Edits to a minibinder against trans-L-3-hydroxyproline dehydratase

The target, a eumetazoan trans-L-3-hydroxyproline dehydratase: MEGAPAIPQLPPHDASTPALSVVDMHTGGEPLRIVLAGCPEVLGPTLLAKRRYMRQHLDHVRRRLLLEPRGHRDMYGAVLVRSELPDAHLGVLFMHNAGYSSMCGHAVLALGRFAVDFGLLSAPPAGAREVQVNIHCPCGLVAAFVACESGRSCGPVRFHSVPAFLLASDLTVDVPRHGKILVDIAYGGAFYAFVNAADLGLDVCLAKTKDLVDAASAVTAAVKAQFKITHPESEDLAFLYGTILTDGKDAYDEEPTTNICVFADEQVDRSPTGSGVTARIALQYHKGLLGLNQPRAFKSSTTGSMFTGSAVREAKCGDFKAVIVEVSGQAHYTGTASFTVEDDDPLKDGFLLK

The starting binder, 92 residues long: MSLKEFLEKELEEFMKEFIKKYLEDESPEFIEKFKEEASKLFDEMYKALKEKGYVSYVPGQNLDGLLDLYDELADEAEKRLKEALKERKKKR

Predicted starting complex, target first:
Amino acid sequence: MEGAPAIPQLPPHDASTPALSVVDMHTGGEPLRIVLAGCPEVLGPTLLAKRRYMRQHLDHVRRRLLLEPRGHRDMYGAVLVRSELPDAHLGVLFMHNAGYSSMCGHAVLALGRFAVDFGLLSAPPAGAREVQVNIHCPCGLVAAFVACESGRSCGPVRFHSVPAFLLASDLTVDVPRHGKILVDIAYGGAFYAFVNAADLGLDVCLAKTKDLVDAASAVTAAVKAQFKITHPESEDLAFLYGTILTDGKDAYDEEPTTNICVFADEQVDRSPTGSGVTARIALQYHKGLLGLNQPRAFKSSTTGSMFTGSAVREAKCGDFKAVIVEVSGQAHYTGTASFTVEDDDPLKDGFLLK
Amino acid sequence: MSLKEFLEKELEEFMKEFIKKYLEDESPEFIEKFKEEASKLFDEMYKALKEKGYVSYVPGQNLDGLLDLYDELADEAEKRLKEALKERKKKR
Repeated sequence: MEGAPAIPQLPPHDASTPALSVVDMHTGGEPLRIVLAGCPEVLGPTLLAKRRYMRQHLDHVRRRLLLEPRGHRDMYGAVLVRSELPDAHLGVLFMHNAGYSSMCGHAVLALGRFAVDFGLLSAPPAGAREVQVNIHCPCGLVAAFVACESGRSCGPVRFHSVPAFLLASDLTVDVPRHGKILVDIAYGGAFYAFVNAADLGLDVCLAKTKDLVDAASAVTAAVKAQFKITHPESEDLAFLYGTILTDGKDAYDEEPTTNICVFADEQVDRSPTGSGVTARIALQYHKGLLGLNQPRAFKSSTTGSMFTGSAVREAKCGDFKAVIVEVSGQAHYTGTASFTVEDDDPLKDGFLLK
Repeated sequence: MSLKEFLEKELEEFMKEFIKKYLEDESPEFIEKFKEEASKLFDEMYKALKEKGYVSYVPGQNLDGLLDLYDELADEAEKRLKEALKERKKKR
């Protein structure tokens, strides 16, 4: 036998469950596990019916792939489905450790690249330098714009935000152990509180992540207790999603501004946070610190990864002056895997450590 | 789009699939009466969502709360339609 050694085969076992095959990617350090094979057909006449079907009948696929030991805490996945929309190139069901989401910005960027590279589009024009990928998400149709060369993705992916706006600026909040802190609150698909980390006695670049998380969580709790979040379009959108601690560099600079986003149950976004970049561009635009079509780089203090944000068009949200923000980032492949599920494994459906 | 427009579009697609799957052999009159019952259930869903403060389906937004409640209401509606279909078939 000449050449490379044969890949070992798993021993046969009494299993009717097919292996789960995936492609793993990340955008700015945020992972996406894309299911290629082994998920049973997701039934339903619409994307939202398929989402219900997945939750009701196939939730074990999410658990097996995203929980330990096959996945990990703060893991994200995607199941690809057919869309009922004639303009969609693909449909997607976004998964995470706790369930399903309607939108996932880092996943949209990754899926844009994936769709081009795996040939999921109808034959695009041979000379195209950029391809629009229409992704049917549970939140609706989202366009990703993918730089490409010779029919392959070759650079960053971008998409356009919902209308983003500044809700409140220079709000004084009493934060336990930190005193009176100035907070800005802005919307970019979610509401964030923005605080200069230096006002909390922390350097966003040098402080321990634990200290940044504890301080950000204290800000989130204080803002929730002391200020009513409102959204013109829905009460369900009217909640503070998290706190973003910054380096205080709101004035324009060619050098990136650095931040950390702490959201949900003290989760750290590994990326600069797409909806956070969106909200912060709106904040800077409203304060007159940025103009239209003036790109700004945003850096994660955690990973050093970068997104670009640019206010590309004025808009409105209720009575708020708003902007549409273009968010741009780079997605990377991290690997492929085939996961075995043994029917008698008492841990086959996964778990998470506390 | 408005919440009502969203639900009307979802009802149309749901009923196409439900009719194909469960009502394929039924008379047009039976199907129309069944569509009236489905429409009532979707009106109840609209009211329930509206009471929670949902007014629109806005593309690109975080719709997790809306969609989670919609899923619960849609599951209950489908269950009730299947039960109603069984009862109507017993009575003819």

The site had a basic helical patch (Arg51, Arg52 and Arg55) beside Leu48, loops around Ser102 and Cys139, and a region lined by Val162, Tyr187, Glu233 and Leu237. The binder met it with helices 1 and 3 and the loop preceding helix 3. All structures and outcomes here were computed, and none was confirmed by experiment.

1. The first mutant combined p.Gln61Leu and p.Asp71Glu. Binder Gln61 had packed against target Val162, Tyr187 and Leu237 and hydrogen-bonded to Tyr187 and Glu233, while Asp71 had formed salt bridges with target Arg51 and Arg55. This form was predicted to perform far worse than the starting design, which remained the current lead. No reliable pose emerged. Leucine cannot make the amide's hydrogen bonds and glutamate holds its charge farther out, so either edit could have been responsible.

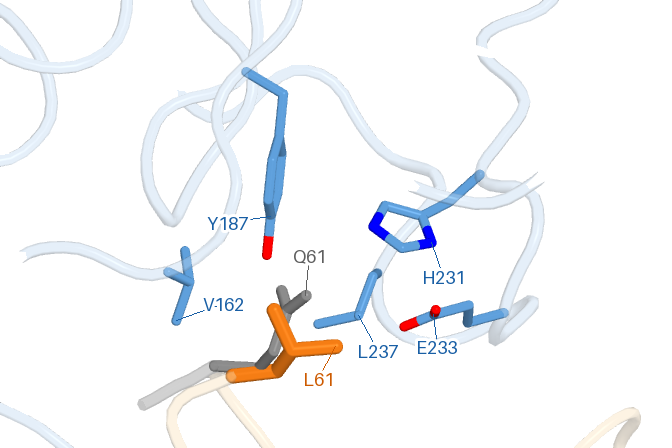
Binder edit p.Gln61Leu near target Val162, Tyr187 and Glu233, with the old side chain gray, the new one orange and target residues blue. Each close-up shows one of several predicted models, with close polar atoms joined by dashes; the description keeps to bonds found in a majority of the models.

2. The edit p.Val58Ser replaced a binder loop valine that had rested against target Glu233. The model made this mutant a tighter partner, and it became the current lead. Ser58 only grazed target Cys139, so the contacts did not explain the gain, though a small polar residue plausibly suited the acidic neighbor better.

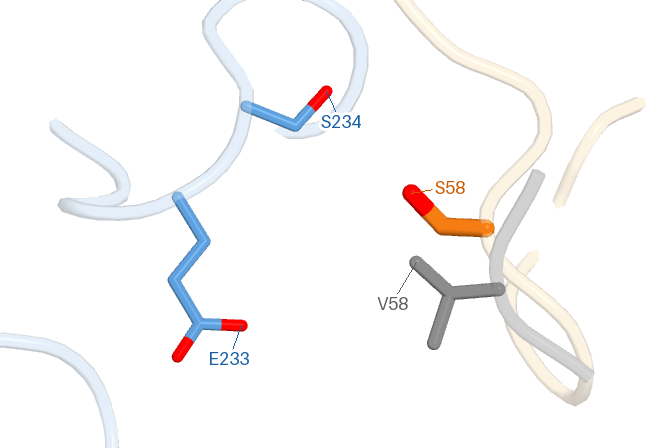
Binder edit p.Val58Ser beside target Glu233 and Ser234.

3. Next came p.Tyr54Leu with p.Gln61Pro. Binder Tyr54 had leaned on target Asp236, and Gln61 had kept its packing and its bond to target Tyr187. The complex was predicted to be much less stable, with no dependable pose, and both edits were dropped. Proline removes the amide and constrains the backbone, but its effect could not be separated from losing the aromatic ring.

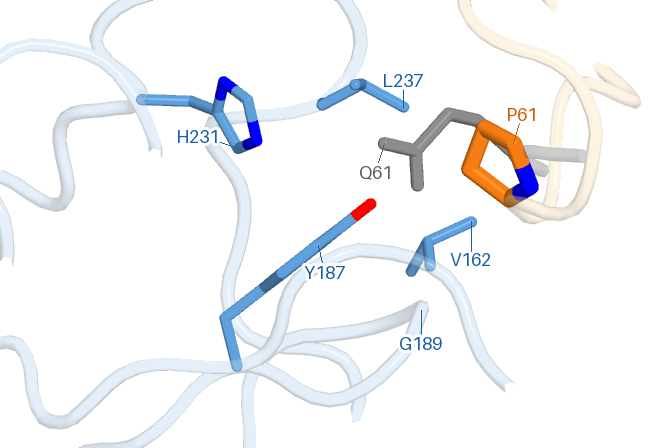
Binder edit p.Gln61Pro among target Val162, Tyr187 and Leu237.

4. In helix 1, p.Glu17Lys reversed the charge of a binder residue that had packed against target Pro45. This mutant fared far worse than the current lead in the prediction and was discarded. It had no convincing placement on the target. That modest contact hardly explained the loss, but a positive charge may have been unwelcome near the target's arginines.

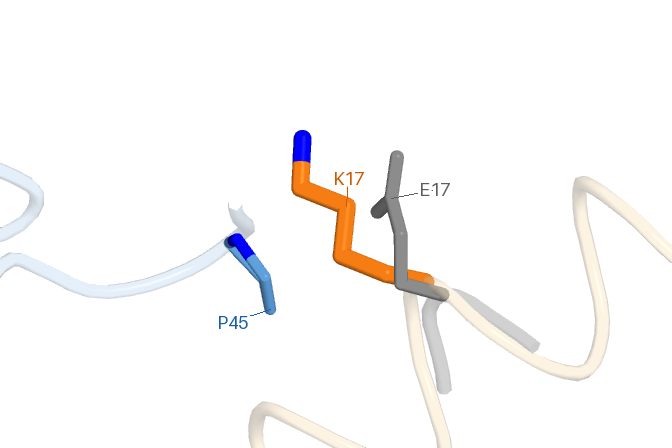
Binder edit p.Glu17Lys next to target Pro45.

5. The edit p.Asp64Thr changed a helix 3 residue that had touched target Ser101 and hydrogen-bonded to both the backbone and side chain of Ser102. A looser partner was predicted, so the current lead stood. Thr64 kept the Ser101 contact and the bond to the Ser102 backbone but lost the other bonds, and binder Asp68 lost its salt bridge to target Arg55. Aspartate's short carboxylate probably fitted this loop more exactly.

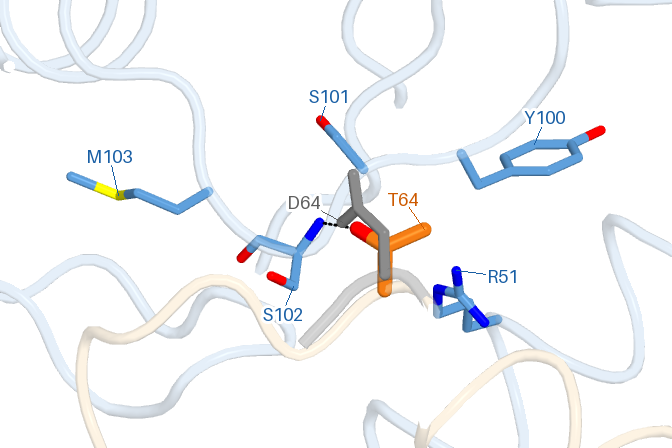
Binder edit p.Asp64Thr by target Ser101 and Ser102.

6. This mutant paired p.Lys21Asn with p.Ser56Arg, at binder positions that had made no consistent contact with the target. The modelled complex was more stable, and both edits entered the current lead. Asn21 still made no lasting contact, Arg56 brushed target Glu233, and binder Tyr57 gained a hydrogen bond to the backbone of target Cys139. A positive charge near Glu233 may have helped, although neither edit was tested alone.

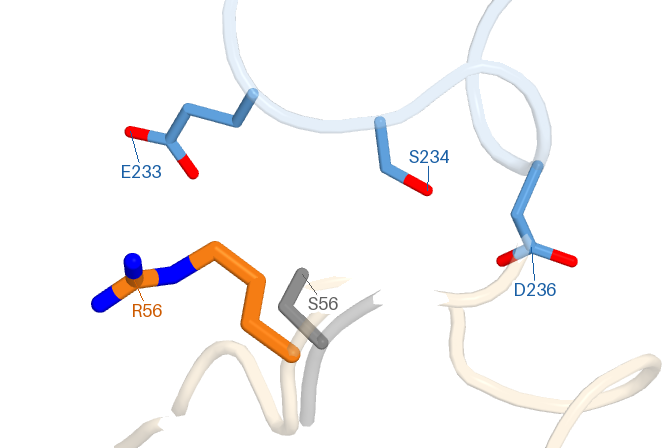
Binder edit p.Ser56Arg near target Glu233, Ser234 and Asp236.

7. The edits p.Leu66Phe and p.Leu67Met altered neighbors in helix 3. Binder Leu66 had just reached target Asp236, whereas Leu67 had nestled against target Leu48, Arg51 and Pro138. Predicted performance fell far below the current lead, and neither edit was kept. No trustworthy pose was found. Flexible methionine may have fitted less snugly, or the bulky ring may have crowded the interface.

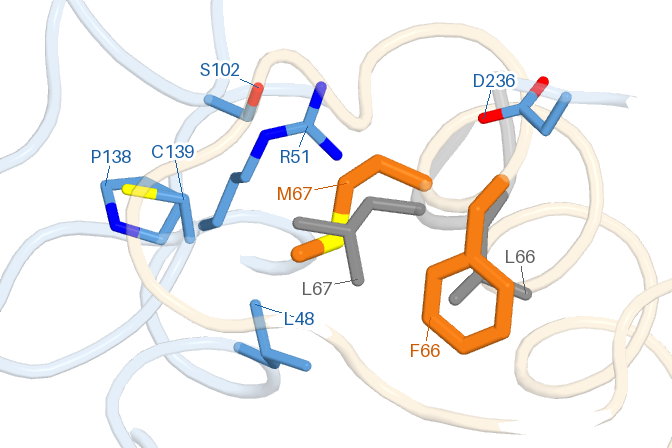
Binder edits p.Leu66Phe and p.Leu67Met with target Leu48, Arg51, Pro138 and Asp236.

8. With p.Glu17Arg, the binder glutamate lying against target Pro45 was changed again. The target was predicted to find this a much looser partner, and the edit was rejected. Arg17 sat close to target Arg52, and a new contact between binder Val55 and target Ser234 did not compensate. Repulsion between like charges would fit both this result and the lysine mutant.

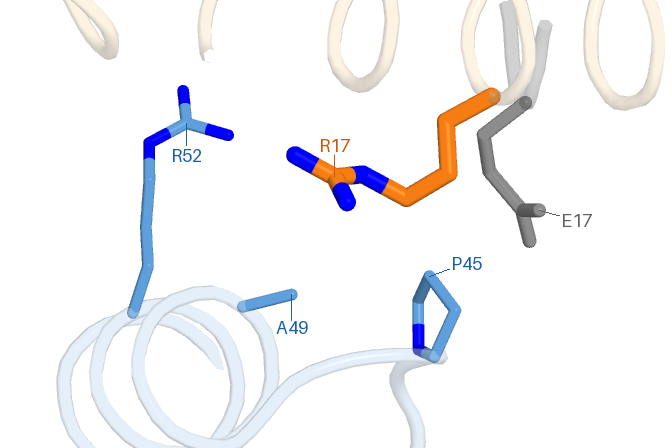
Binder edit p.Glu17Arg near target Pro45 and Arg52, with the old binder superimposed on the new pose.

9. The loop received p.Tyr57Val and p.Gly60Val together. Binder Tyr57 had hydrogen-bonded to the backbone of target Pro138, Cys139 and Gly140, and Gly60 had made a backbone-to-backbone bond with Cys139. The computed complex was far less stable and lacked a credible pose, so the current lead was unchanged. Valine has no hydroxyl to replace tyrosine's, and its branching could obstruct the close approach glycine allows. Either might have sufficed.

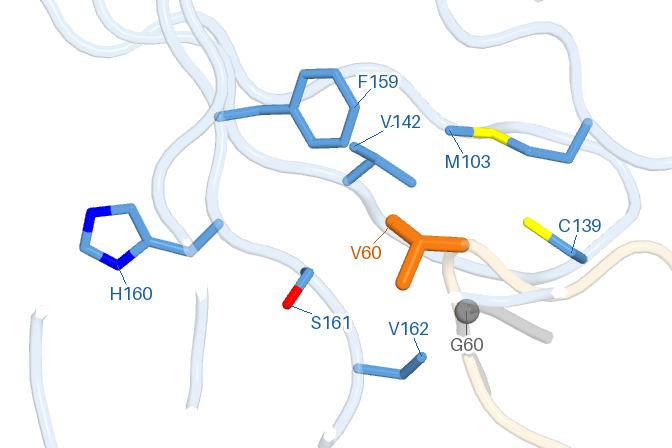
Binder edit p.Gly60Val near target Met103, Cys139 and Val162.

10. Here p.Glu17Pro was combined with p.Tyr54Leu, replacing the binder residues that had touched target Pro45 and Asp236, respectively. This form was predicted to perform far worse than the current lead and was set aside. Its pose was unresolved. Proline removes the negative charge and tends to disrupt helices, while p.Tyr54Leu was again not isolated, leaving the cause open.

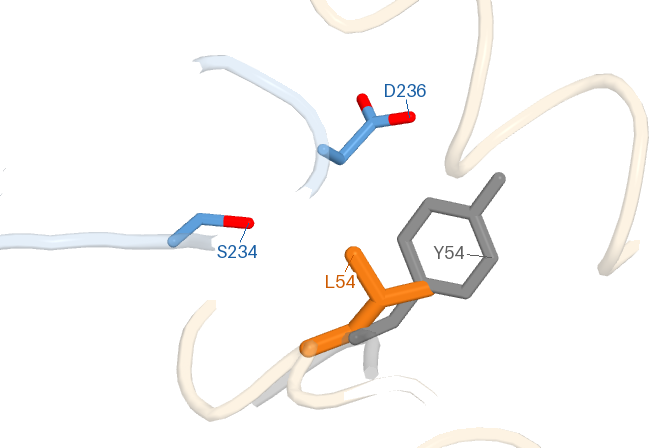
Binder edit p.Tyr54Leu beside target Ser234 and Asp236.

11. The edits p.Gln61Tyr and p.Asp64Glu changed the binder residues that had hydrogen-bonded to target Tyr187 and Ser102. The prediction was a looser partner, and neither was carried forward. Tyr61 packed more widely, adding target His231 and Glu233, but lost the Tyr187 bond. Glu64, like threonine earlier, bonded only to the backbone of Ser102. Binder Arg56 gained a salt bridge to target Glu233, yet the added contacts apparently could not replace well-placed hydrogen bonds.

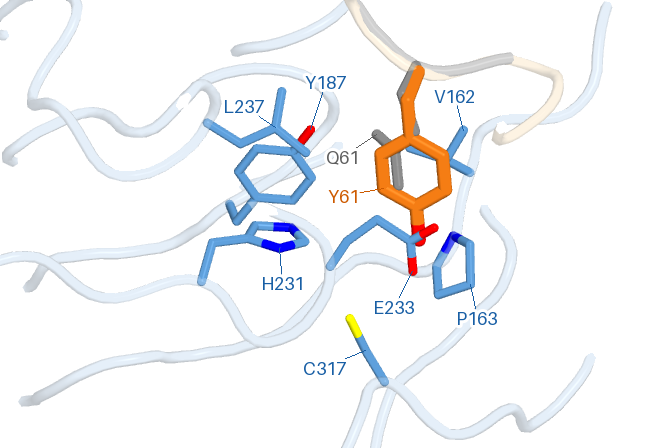
Binder edit p.Gln61Tyr among target Val162, Tyr187, His231, Glu233 and Leu237.

12. This mutant carried p.Arg56Phe and p.Leu66Met, where the binder had lightly touched target Glu233 and Asp236, respectively. The complex was expected to be much less stable, so the current lead stayed. Met66 packed on Asp236, but Phe56 lay against target Leu48, in another part of the site. Binder Glu10 and Glu13 lost their packing, and Tyr57 lost its bond to target Pro138. This suggested a shifted binding mode, perhaps with the new ring seeking a hydrophobic surface.

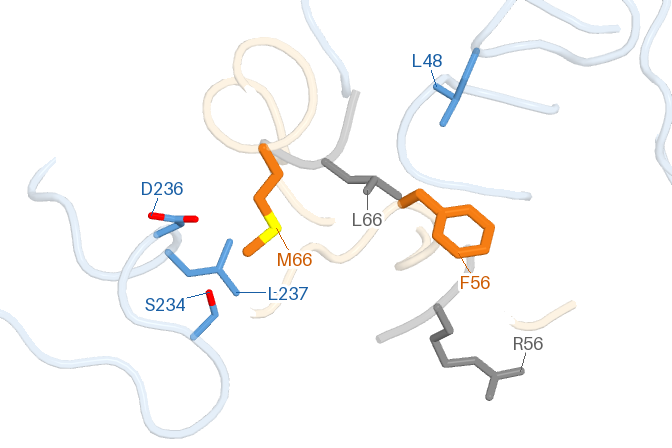
Binder edits p.Arg56Phe and p.Leu66Met with target Leu48, Asp236 and Leu237, the old binder superimposed on the new pose.

13. The edits p.Glu10Gln and p.Glu72Lys replaced two binder acids. Glu10 had packed against target Leu48, and Glu72 had skimmed target Arg55. This form was predicted to outperform the current lead and took its place. Gln10 and Lys72 touched those same residues only lightly, and binder Val55 gained packing on target Ser234. The contacts offered no clear explanation, and neither edit could be credited alone.

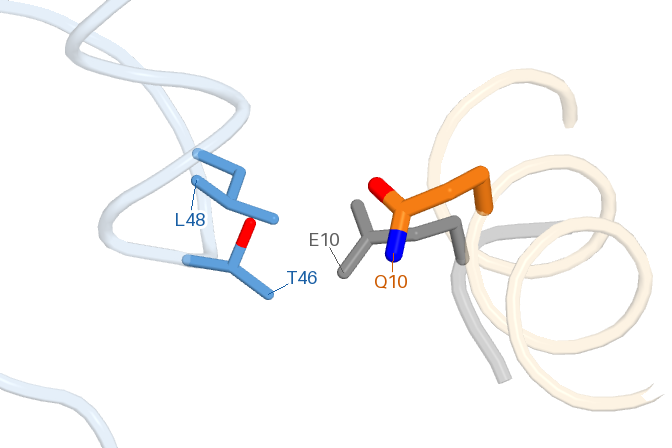
Binder edit p.Glu10Gln near target Thr46 and Leu48.

The best design overall was mutant 13, carrying p.Glu10Gln, p.Lys21Asn, p.Ser56Arg, p.Val58Ser and p.Glu72Lys. It was predicted to bind far better than the start, with a confidently modelled interface in which binder Ser58 hydrogen-bonded to target Glu233 and Arg56 to that residue's backbone.

Its sequence: MSLKEFLEKQLEEFMKEFIKNYLEDESPEFIEKFKEEASKLFDEMYKALKEKGYVRYSPGQNLDGLLDLYDKLADEAEKRLKEALKERKKKR

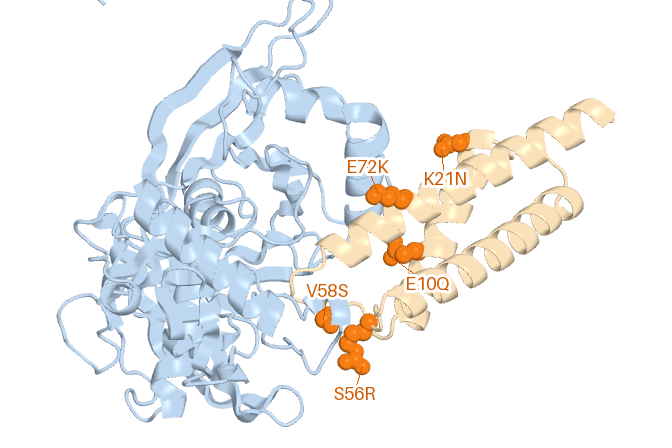
The whole final complex, with the target pale blue, the binder pale orange and side chains that differ from the start as orange spheres.

The predictions favored preserving the central contacts and adjusting their edges. In the binder loop, that meant a ring at 54 against target Asp236, tyrosine at 57 and glycine at 60 against the backbone around target Cys139, and glutamine at 61 bonding to target Tyr187. Helix 3 supplied aspartate at 64 for target Ser102, leucine at 67 for target Leu48 and Pro138, and acids at 68, 71, 75 and 78 for the arginine patch. Apart from 64, these positions were changed only in pairs or not at all, so their individual importance remained inferred. Near target Glu233, the predictions preferred a small polar residue at binder position 58 and, less certainly, arginine at 56. They argued against positive charge at 17, against replacing Asp64, and, on paired evidence, against trading the loop's polar residues or glycine for hydrophobic ones.